Sixteen Mutations at a Nanobody Interface: What Each One Does(Please read the title as "Mutations at a Nanobody Interface: What Each One Does"; the number in it is my slip.)

The surface this nanobody covers is built mostly from helices, with loop residues alongside. Much of it is greasy, and polar and charged side chains sit among the greasy ones. It belongs to an acetyltransferase-like isoleucine patch superfamily enzyme from Bacillota, and the chain shown may be only one domain of it. Every structure and every outcome below is computed from modelled interfaces; none is measured, and whether any of these designs really binds is unknown.

Target sequence: MKTELEKCMAGENYNCHDEIFLGFKKTTRTLLSKYNSFSYGDKEEKREILGHLFGRIGINVSVGSPFICDYGCNIYIGNNVSVNMNCTFVDCNKITIGNNVLIASNV

Starting binder sequence: QVQLVESGGGLVQAGGSLRLSCAASGITVIFNSMAWYRQDPGKQRALVARITLPGGTNYDDSVKGRFTISRDNAKNTVHLQMNSLKPEDTAVYYCNAWDMNLAVNYWGQGTQVTVSS

Structure prediction before any mutation:
Amino acid sequence: MKTELEKCMAGENYNCHDEIFLGFKKTTRTLLSKYNSFSYGDKEEKREILGHLFGRIGINVSVGSPFICDYGCNIYIGNNVSVNMNCTFVDCNKITIGNNVLIASNV
Amino acid sequence: QVQLVESGGGLVQAGGSLRLSCAASGITVIFNSMAWYRQDPGKQRALVARITLPGGTNYDDSVKGRFTISRDNAKNTVHLQMNSLKPEDTAVYYCNAWDMNLAVNYWGQGTQVTVSS
Repeated sequence: MKTELEKCMAGENYNCHDEIFLGFKKTTRTLLSKYNSFSYGDKEEKREILGHLFGRIGINVSVGSPFICDYGCNIYIGNNVSVNMNCTFVDCNKITIGNNVLIASNV
Repeated sequence: QVQLVESGGGLVQAGGSLRLSCAASGITVIFNSMAWYRQDPGKQRALVARITLPGGTNYDDSVKGRFTISRDNAKNTVHLQMNSLKPEDTAVYYCNAWDMNLAVNYWGQGTQVTVSS
């Protein structure tokens, strides 16, 4: 019998309220709290966090604070992307952002 | 206390395979970012493969299609399956854990992989 995580990884229908996904959201929320507490000049630490949070992140990518997402791992970002502040990515499913993209604030 | 213990390294002929294992304690592999890095003499450690929550994987271009990172959540272990090995893959391989709550790195002691031609 497949767990809800196994179903999710296989692209099958799954119960998104299962305890394992709540654990992932809590972890992401804690990491984002730290990400959003950095101020001007902490770019290297913020970039390191994004590298562990997102499923893929290319070169020359910036994400303004505050930033919110459900999981992070379902977010795939290419090269030369600027995401302005106050953006929320509801990544219950895969979100892909290509190359050379500017996303305005409050999206 | 976080400990990462690598095993499975050794000497292998080109074209062969090895399976590296990293047994973790003090940190849960499913809730943290786990990775394998390699280090060549005189160079900084370079990312080889990473597995994140819930199971997103990233690979260095030089190993795509040949290496596979995976984890066994029940045994709290991360693996690197290394196929079609080349002499260029010779290096010390390190298990890495990045704690998603503290945003800090932990490292294993490293395991030598040597690929003979």

Residues are numbered sequentially along each chain, so antibody numbering schemes do not apply. In the starting model, the binder's CDR1 and CDR2 lie mainly over target residues L5, M9, I20, G23, F24, T27 and C73. CDR3 mainly covers target L31, K34, E48 and I49, and all three loops reach target H52. Each variant below is compared with the parent sequence, meaning the best design so far. At first, that is the starting binder.

Problem: S33 sits in CDR1 of the binder. What is the consequence of S33→Y for target engagement?

Solution: Probably weaker engagement, so the parent sequence stays. In the parent, the small S33 hydrogen-bonds to target H52 and rests against it. The model does not place Y33 with confidence. A likely reason is size: a bulky ring may not fit where a small polar side chain does.

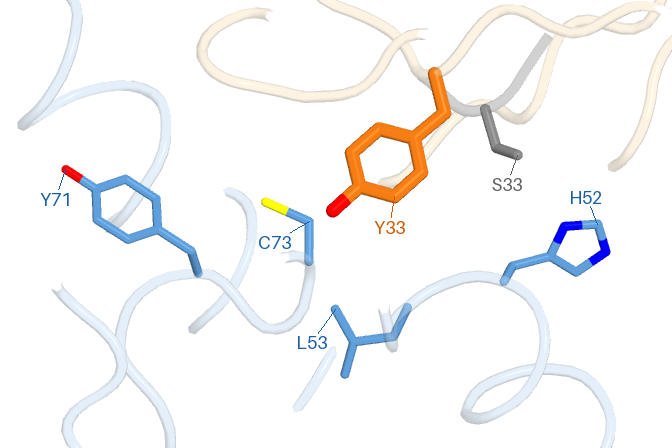
Close-up of S33→Y, with the old side chain gray, the new one orange, and target residues H52, L53, Y71 and C73 blue. In every panel, a dashed line is a polar contact in that particular model; the text follows the consensus of the predictions, so the two can differ.

Problem: This variant joins a CDR2 mutation to a CDR3 mutation, N58→Q + W98→S. Where does it stand relative to the parent sequence in binding the target?

Solution: Far behind it, by prediction, and the parent sequence is kept. W98 is in contact with target L31, E48, I49 and H52, and also hydrogen-bonds to E48. N58 has no steady contact with the target. Neither new side chain is placed confidently. Losing the large aromatic surface of W98 may account for much of the drop, but the two mutations are not separated here.

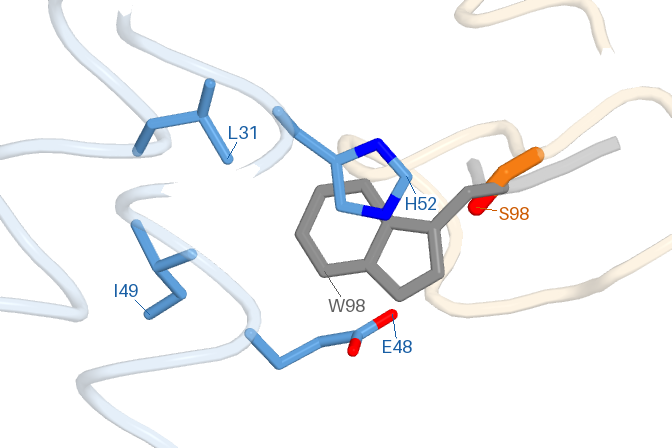
Close-up of W98→S beside target residues L31, E48, I49 and H52.

Problem: Two CDR3 mutations come together, W98→Y + N101→D. Do they help or harm the binder's binding?

Solution: Neither, really, according to the prediction; the parent sequence does not change. Y98 still touches target L31, E48 and H52, though it gives up I49 and the hydrogen bond to E48. D101 settles against target T30, which N101 only grazes. Perhaps one aromatic ring stands in well enough for another.

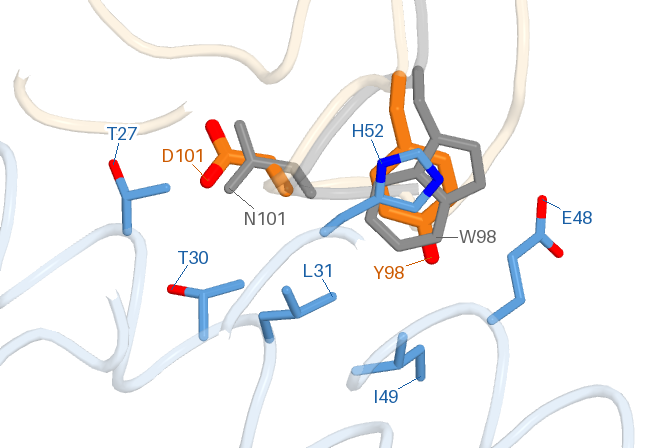
Close-up of W98→Y + N101→D, with target residues T27, T30, L31, E48, I49 and H52.

Problem: F31→D in CDR1 is paired with L102→G in CDR3. Is the pair positive, negative or null for affinity?

Solution: Negative, most likely, and the parent sequence carries on. F31 nestles against target I20, G23 and F24, while L102 makes only slight contact with target K34. Neither replacement has a confident position in the model. A charged aspartate is a poor match for greasy I20 and F24, which may explain the loss, although L102→G could contribute.

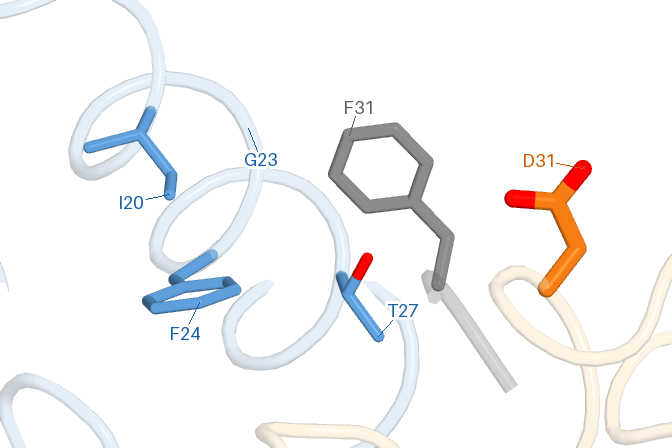
Close-up of F31→D, with target residues I20, G23, F24 and T27.

Problem: N58→L in CDR2 is combined with A103→N in CDR3. If this variant were made, would it lose grip on the target?

Solution: Yes, its grip is predicted to loosen a great deal, so the parent sequence remains. A103 rests on target K34, and N58 has no steady contact. With both new side chains uncertain in the model, the contacts do not explain so large a fall, and neither mutation can be singled out.

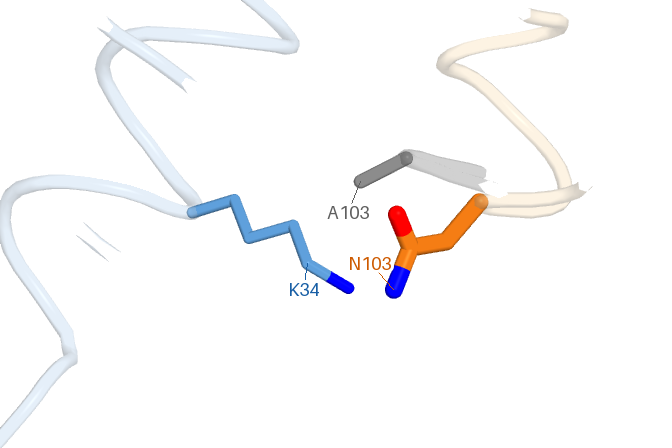
Close-up of A103→N beside target residue K34.

Problem: I30 is a CDR1 residue. Is the binder weaker or stronger with I30→T?

Solution: Neither; the predicted binding is about the same, and the parent sequence stays in place. I30 lies against target L5, I20 and F24. T30 is smaller and more polar, and it makes only faint contact with I20 and F24. The greasy contact lost here seems to matter little, perhaps because neighboring side chains cover the same patch.

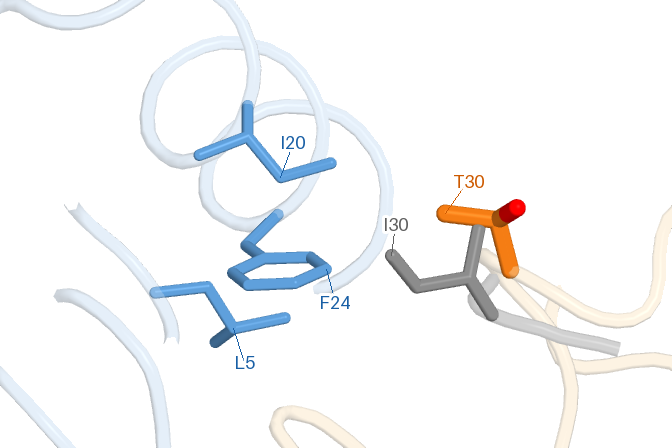
Close-up of I30→T, with target residues L5, I20 and F24.

Problem: R50→L in CDR2 is joined to A103→E in CDR3. What is the consequence for target engagement?

Solution: Probably much weaker engagement; the parent sequence is retained. R50 hydrogen-bonds to target H52, which leucine's side chain cannot do, and that may be part of the cost. A103 sits on target K34, where a glutamate's negative charge might have been expected to suit the lysine. Neither new side chain is confidently placed, and the pair cannot be untangled.

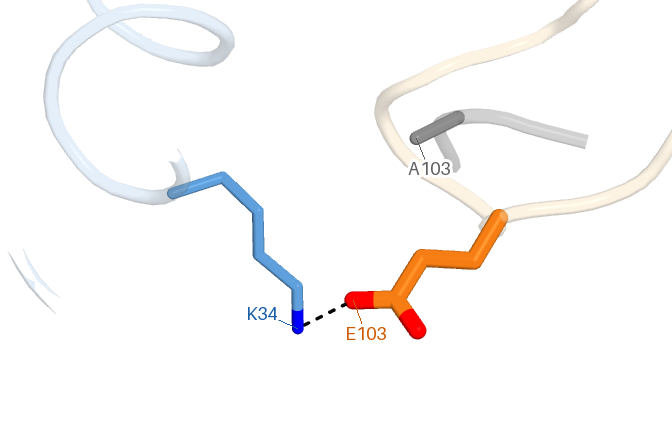
Close-up of A103→E beside target residue K34.

Problem: N105 lies near the end of CDR3. Where does the N105→K variant stand relative to the parent sequence in binding the target?

Solution: Behind it, by prediction, and the parent sequence is unchanged. N105 makes only marginal contact with target E48, and K105 has no confident position. Opposite charges would ordinarily favor lysine next to glutamate, so the contacts do not explain this result.

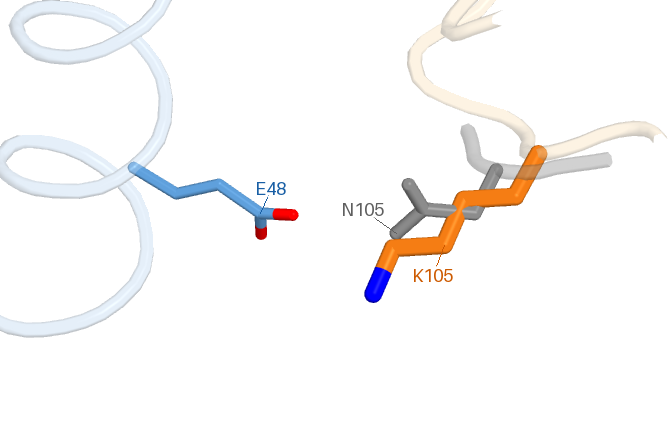
Close-up of N105→K beside target residue E48.

Problem: T52→I in CDR2 comes with W98→F in CDR3. Does the pair help or harm the binder's binding?

Solution: It helps, the prediction says, and this variant becomes the parent sequence. T52 just grazes target H52, whereas I52 sits firmly against H52 and C73. F98 keeps target L31 and H52 but gives up E48, including its hydrogen bond, and I49. The added greasy contact from I52 is a plausible source of the gain, but the two mutations are never tested apart.

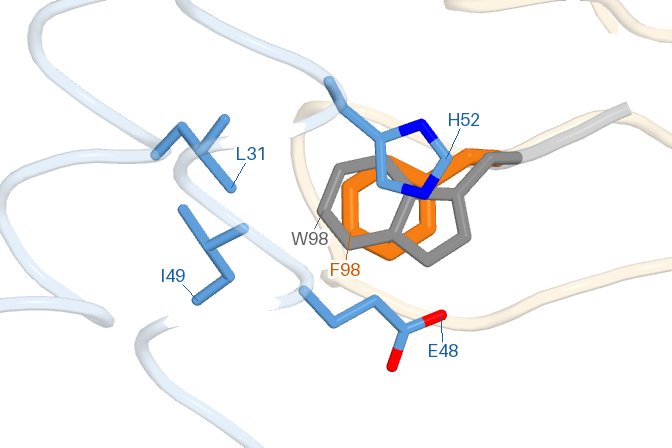
Close-up of W98→F, with target residues L31, E48, I49 and H52.

Problem: P54 is in CDR2. Is P54→L positive, negative or null for affinity?

Solution: Positive, most likely, and L54 joins the parent sequence. P54 touches target L5, M9, F24 and C73. L54 keeps F24 and C73, adds target F21 and Y71, and lets go of L5 and M9. The binder's own L53 also gains contact with C73. Leucine's longer, flexible greasy side chain may suit this aromatic-rich patch better than proline's compact ring.

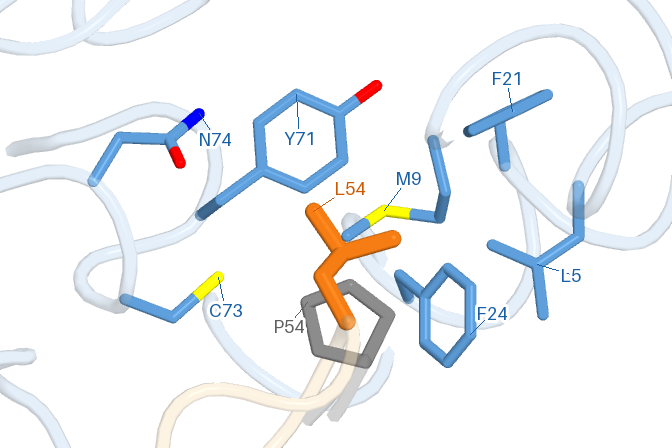
Close-up of P54→L, with target residues L5, M9, F21, F24, Y71, C73 and N74.

Problem: G56 is also in CDR2. If the G56→V variant were made, would it lose grip on the target?

Solution: No, its grip is predicted to tighten, and V56 is carried forward in the parent sequence. G56 has no steady contact with the target, while V56 lies against target C73. Glycine has no side chain beyond a hydrogen, so valine probably gains by offering a small greasy surface.

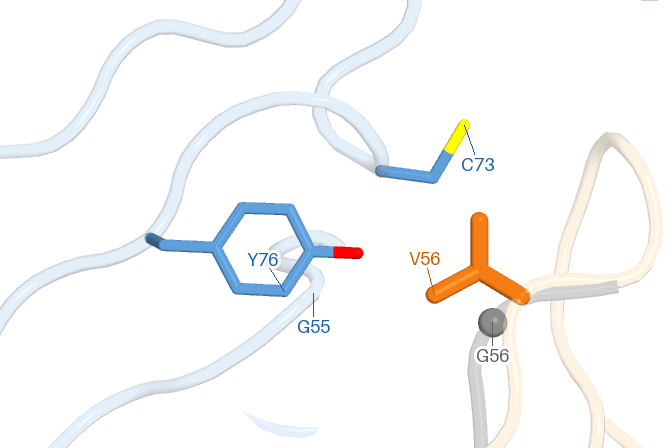
Close-up of G56→V, with target residues G55, C73 and Y76.

Problem: N101→D in CDR3 now appears alone. Is the binder weaker or stronger with it?

Solution: Neither; the two are predicted to bind about equally, and the parent sequence keeps N101. Both N101 and D101 rest against target T30. The side chains are similar in size, and the added negative charge apparently makes little difference here.

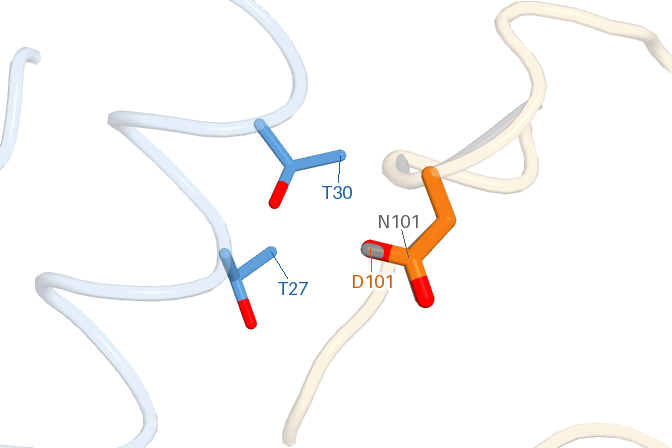
Close-up of N101→D, with target residues T27 and T30.

Problem: F98 in CDR3 is changed by itself, F98→Q. What is the consequence for target engagement?

Solution: Probably much weaker engagement, so F98 stays in the parent sequence. F98 sits against target L31 and H52, but the model gives Q98 no reliable position. Glutamine is polar and lacks an aromatic ring, which probably makes it a poor substitute beside L31.

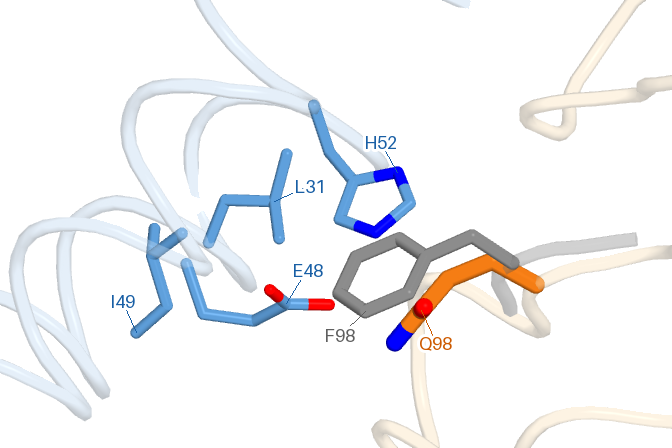
Close-up of F98→Q, with target residues L31, E48, I49 and H52.

Problem: S33→R in CDR1 is combined with N101→D in CDR3. Where does this variant stand relative to the parent sequence in binding the target?

Solution: Behind it, by prediction, and the parent sequence holds. R33 keeps both the hydrogen bond and the contact with target H52, and D101 still touches target T30. The binder's R50 even gains hydrogen bonds to the backbone of target F54 and G55, while binder L53 loses target T27. As N101→D alone is about neutral in this same parent, S33→R is the likelier cause, but the contacts do not clearly show why.

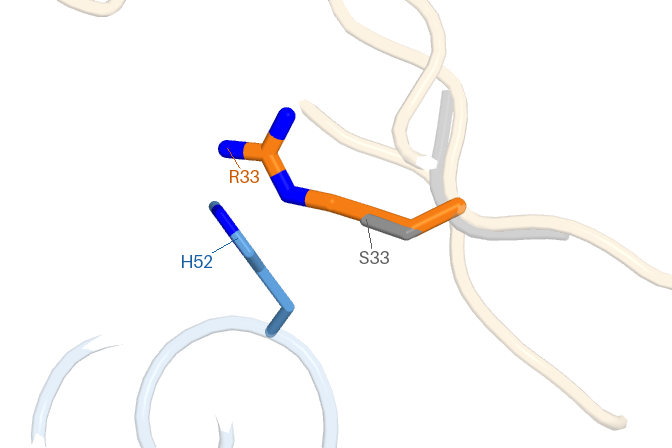
Close-up of S33→R beside target residue H52.

Problem: G55→A in CDR2 is paired with L102→E in CDR3. Do they help or harm the binder's binding?

Solution: Neither, really, by prediction, and the parent sequence is left alone. A55 rests on target M9, which G55 only grazes. L102 and E102 alike make slight contact with target K34. One extra methyl group on M9 may simply add too little to register, though opposing effects cannot be excluded.

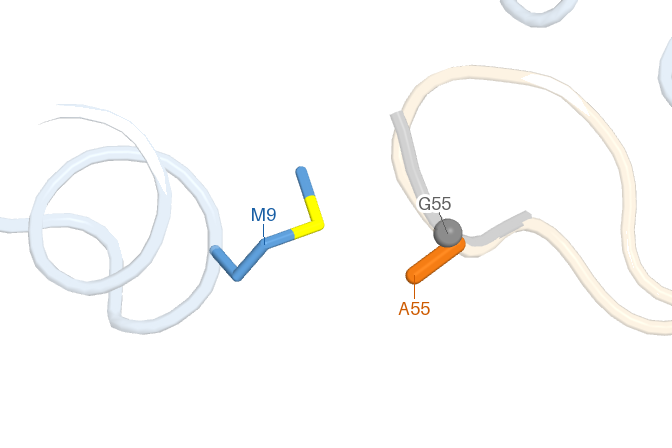
Close-up of G55→A beside target residue M9.

Problem: L53 of the binder sits in CDR2. Is L53→Y positive, negative or null for affinity?

Solution: Negative, most likely, and the parent sequence keeps L53. Y53 still touches target F24, T27 and C73, as L53 does. Elsewhere, binder I30 gains target L5 and M100 gains target H52, but F98 loses target L31. That lost contact may contribute: the larger, more polar tyrosine could be disturbing its neighbors.

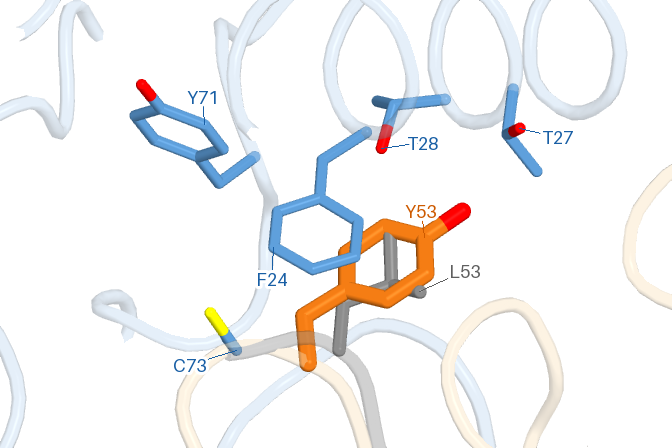
Close-up of L53→Y, with target residues F24, T27, T28, Y71 and C73.

The best design overall is therefore the parent sequence that carries T52→I, W98→F, P54→L and G56→V. It is predicted to bind far better than the starting binder, though its modelled interface is only moderately confident.

Final binder sequence: QVQLVESGGGLVQAGGSLRLSCAASGITVIFNSMAWYRQDPGKQRALVARIILLGVTNYDDSVKGRFTISRDNAKNTVHLQMNSLKPEDTAVYYCNAFDMNLAVNYWGQGTQVTVSS

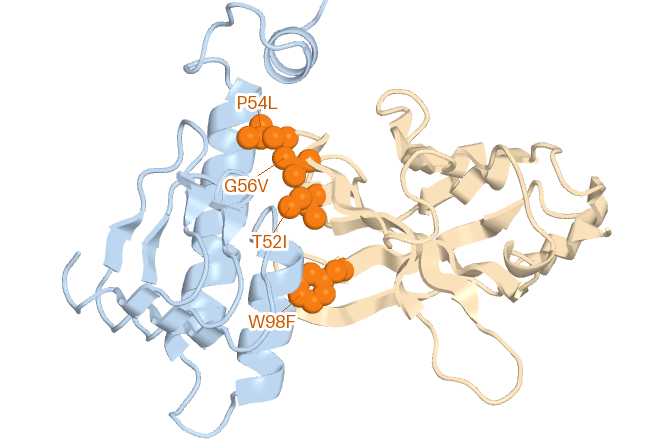
The whole final complex, with the target pale blue, the binder pale orange, and the side chains that differ from the start shown as orange spheres.

What does this target want from a binder? The predictions favor greasy side chains in CDR2 over target F21, F24, Y71 and C73. Leucine does better than proline at binder position 54, valine better than glycine at 56, and leucine better than tyrosine at 53. Isoleucine at 52 also looks suitable, but it arrives together with W98→F, so its own share is unknown.

At position 98, the predictions favor an aromatic ring against target L31 and H52. Phenylalanine is in the best design, and tyrosine holds level with tryptophan in a paired variant. Glutamine is far worse alone, and serine is far worse in company with N58→Q. In CDR1, F31 appears to suit the greasy patch at I20 and F24, with the caution that its aspartate replacement is tested only alongside L102→G. Position 33 favors a small serine beside H52: tyrosine is worse, and arginine probably is too.

Some positions are forgiving. Threonine replaces isoleucine at 30 in the starting binder with little change, and 101 accepts asparagine or aspartate. Others call for care. N105, which hydrogen-bonds to target E48 in the final model, is better not changed to lysine. Changes at N58, R50 and A103 appear only in pairs that fall far behind, so leaving all three alone is the cautious choice, even though the blame cannot be assigned. Above all, the predictions advise against putting polar or charged side chains where the binder meets the greasy patch, and against assuming that a matching charge or a preserved contact is enough.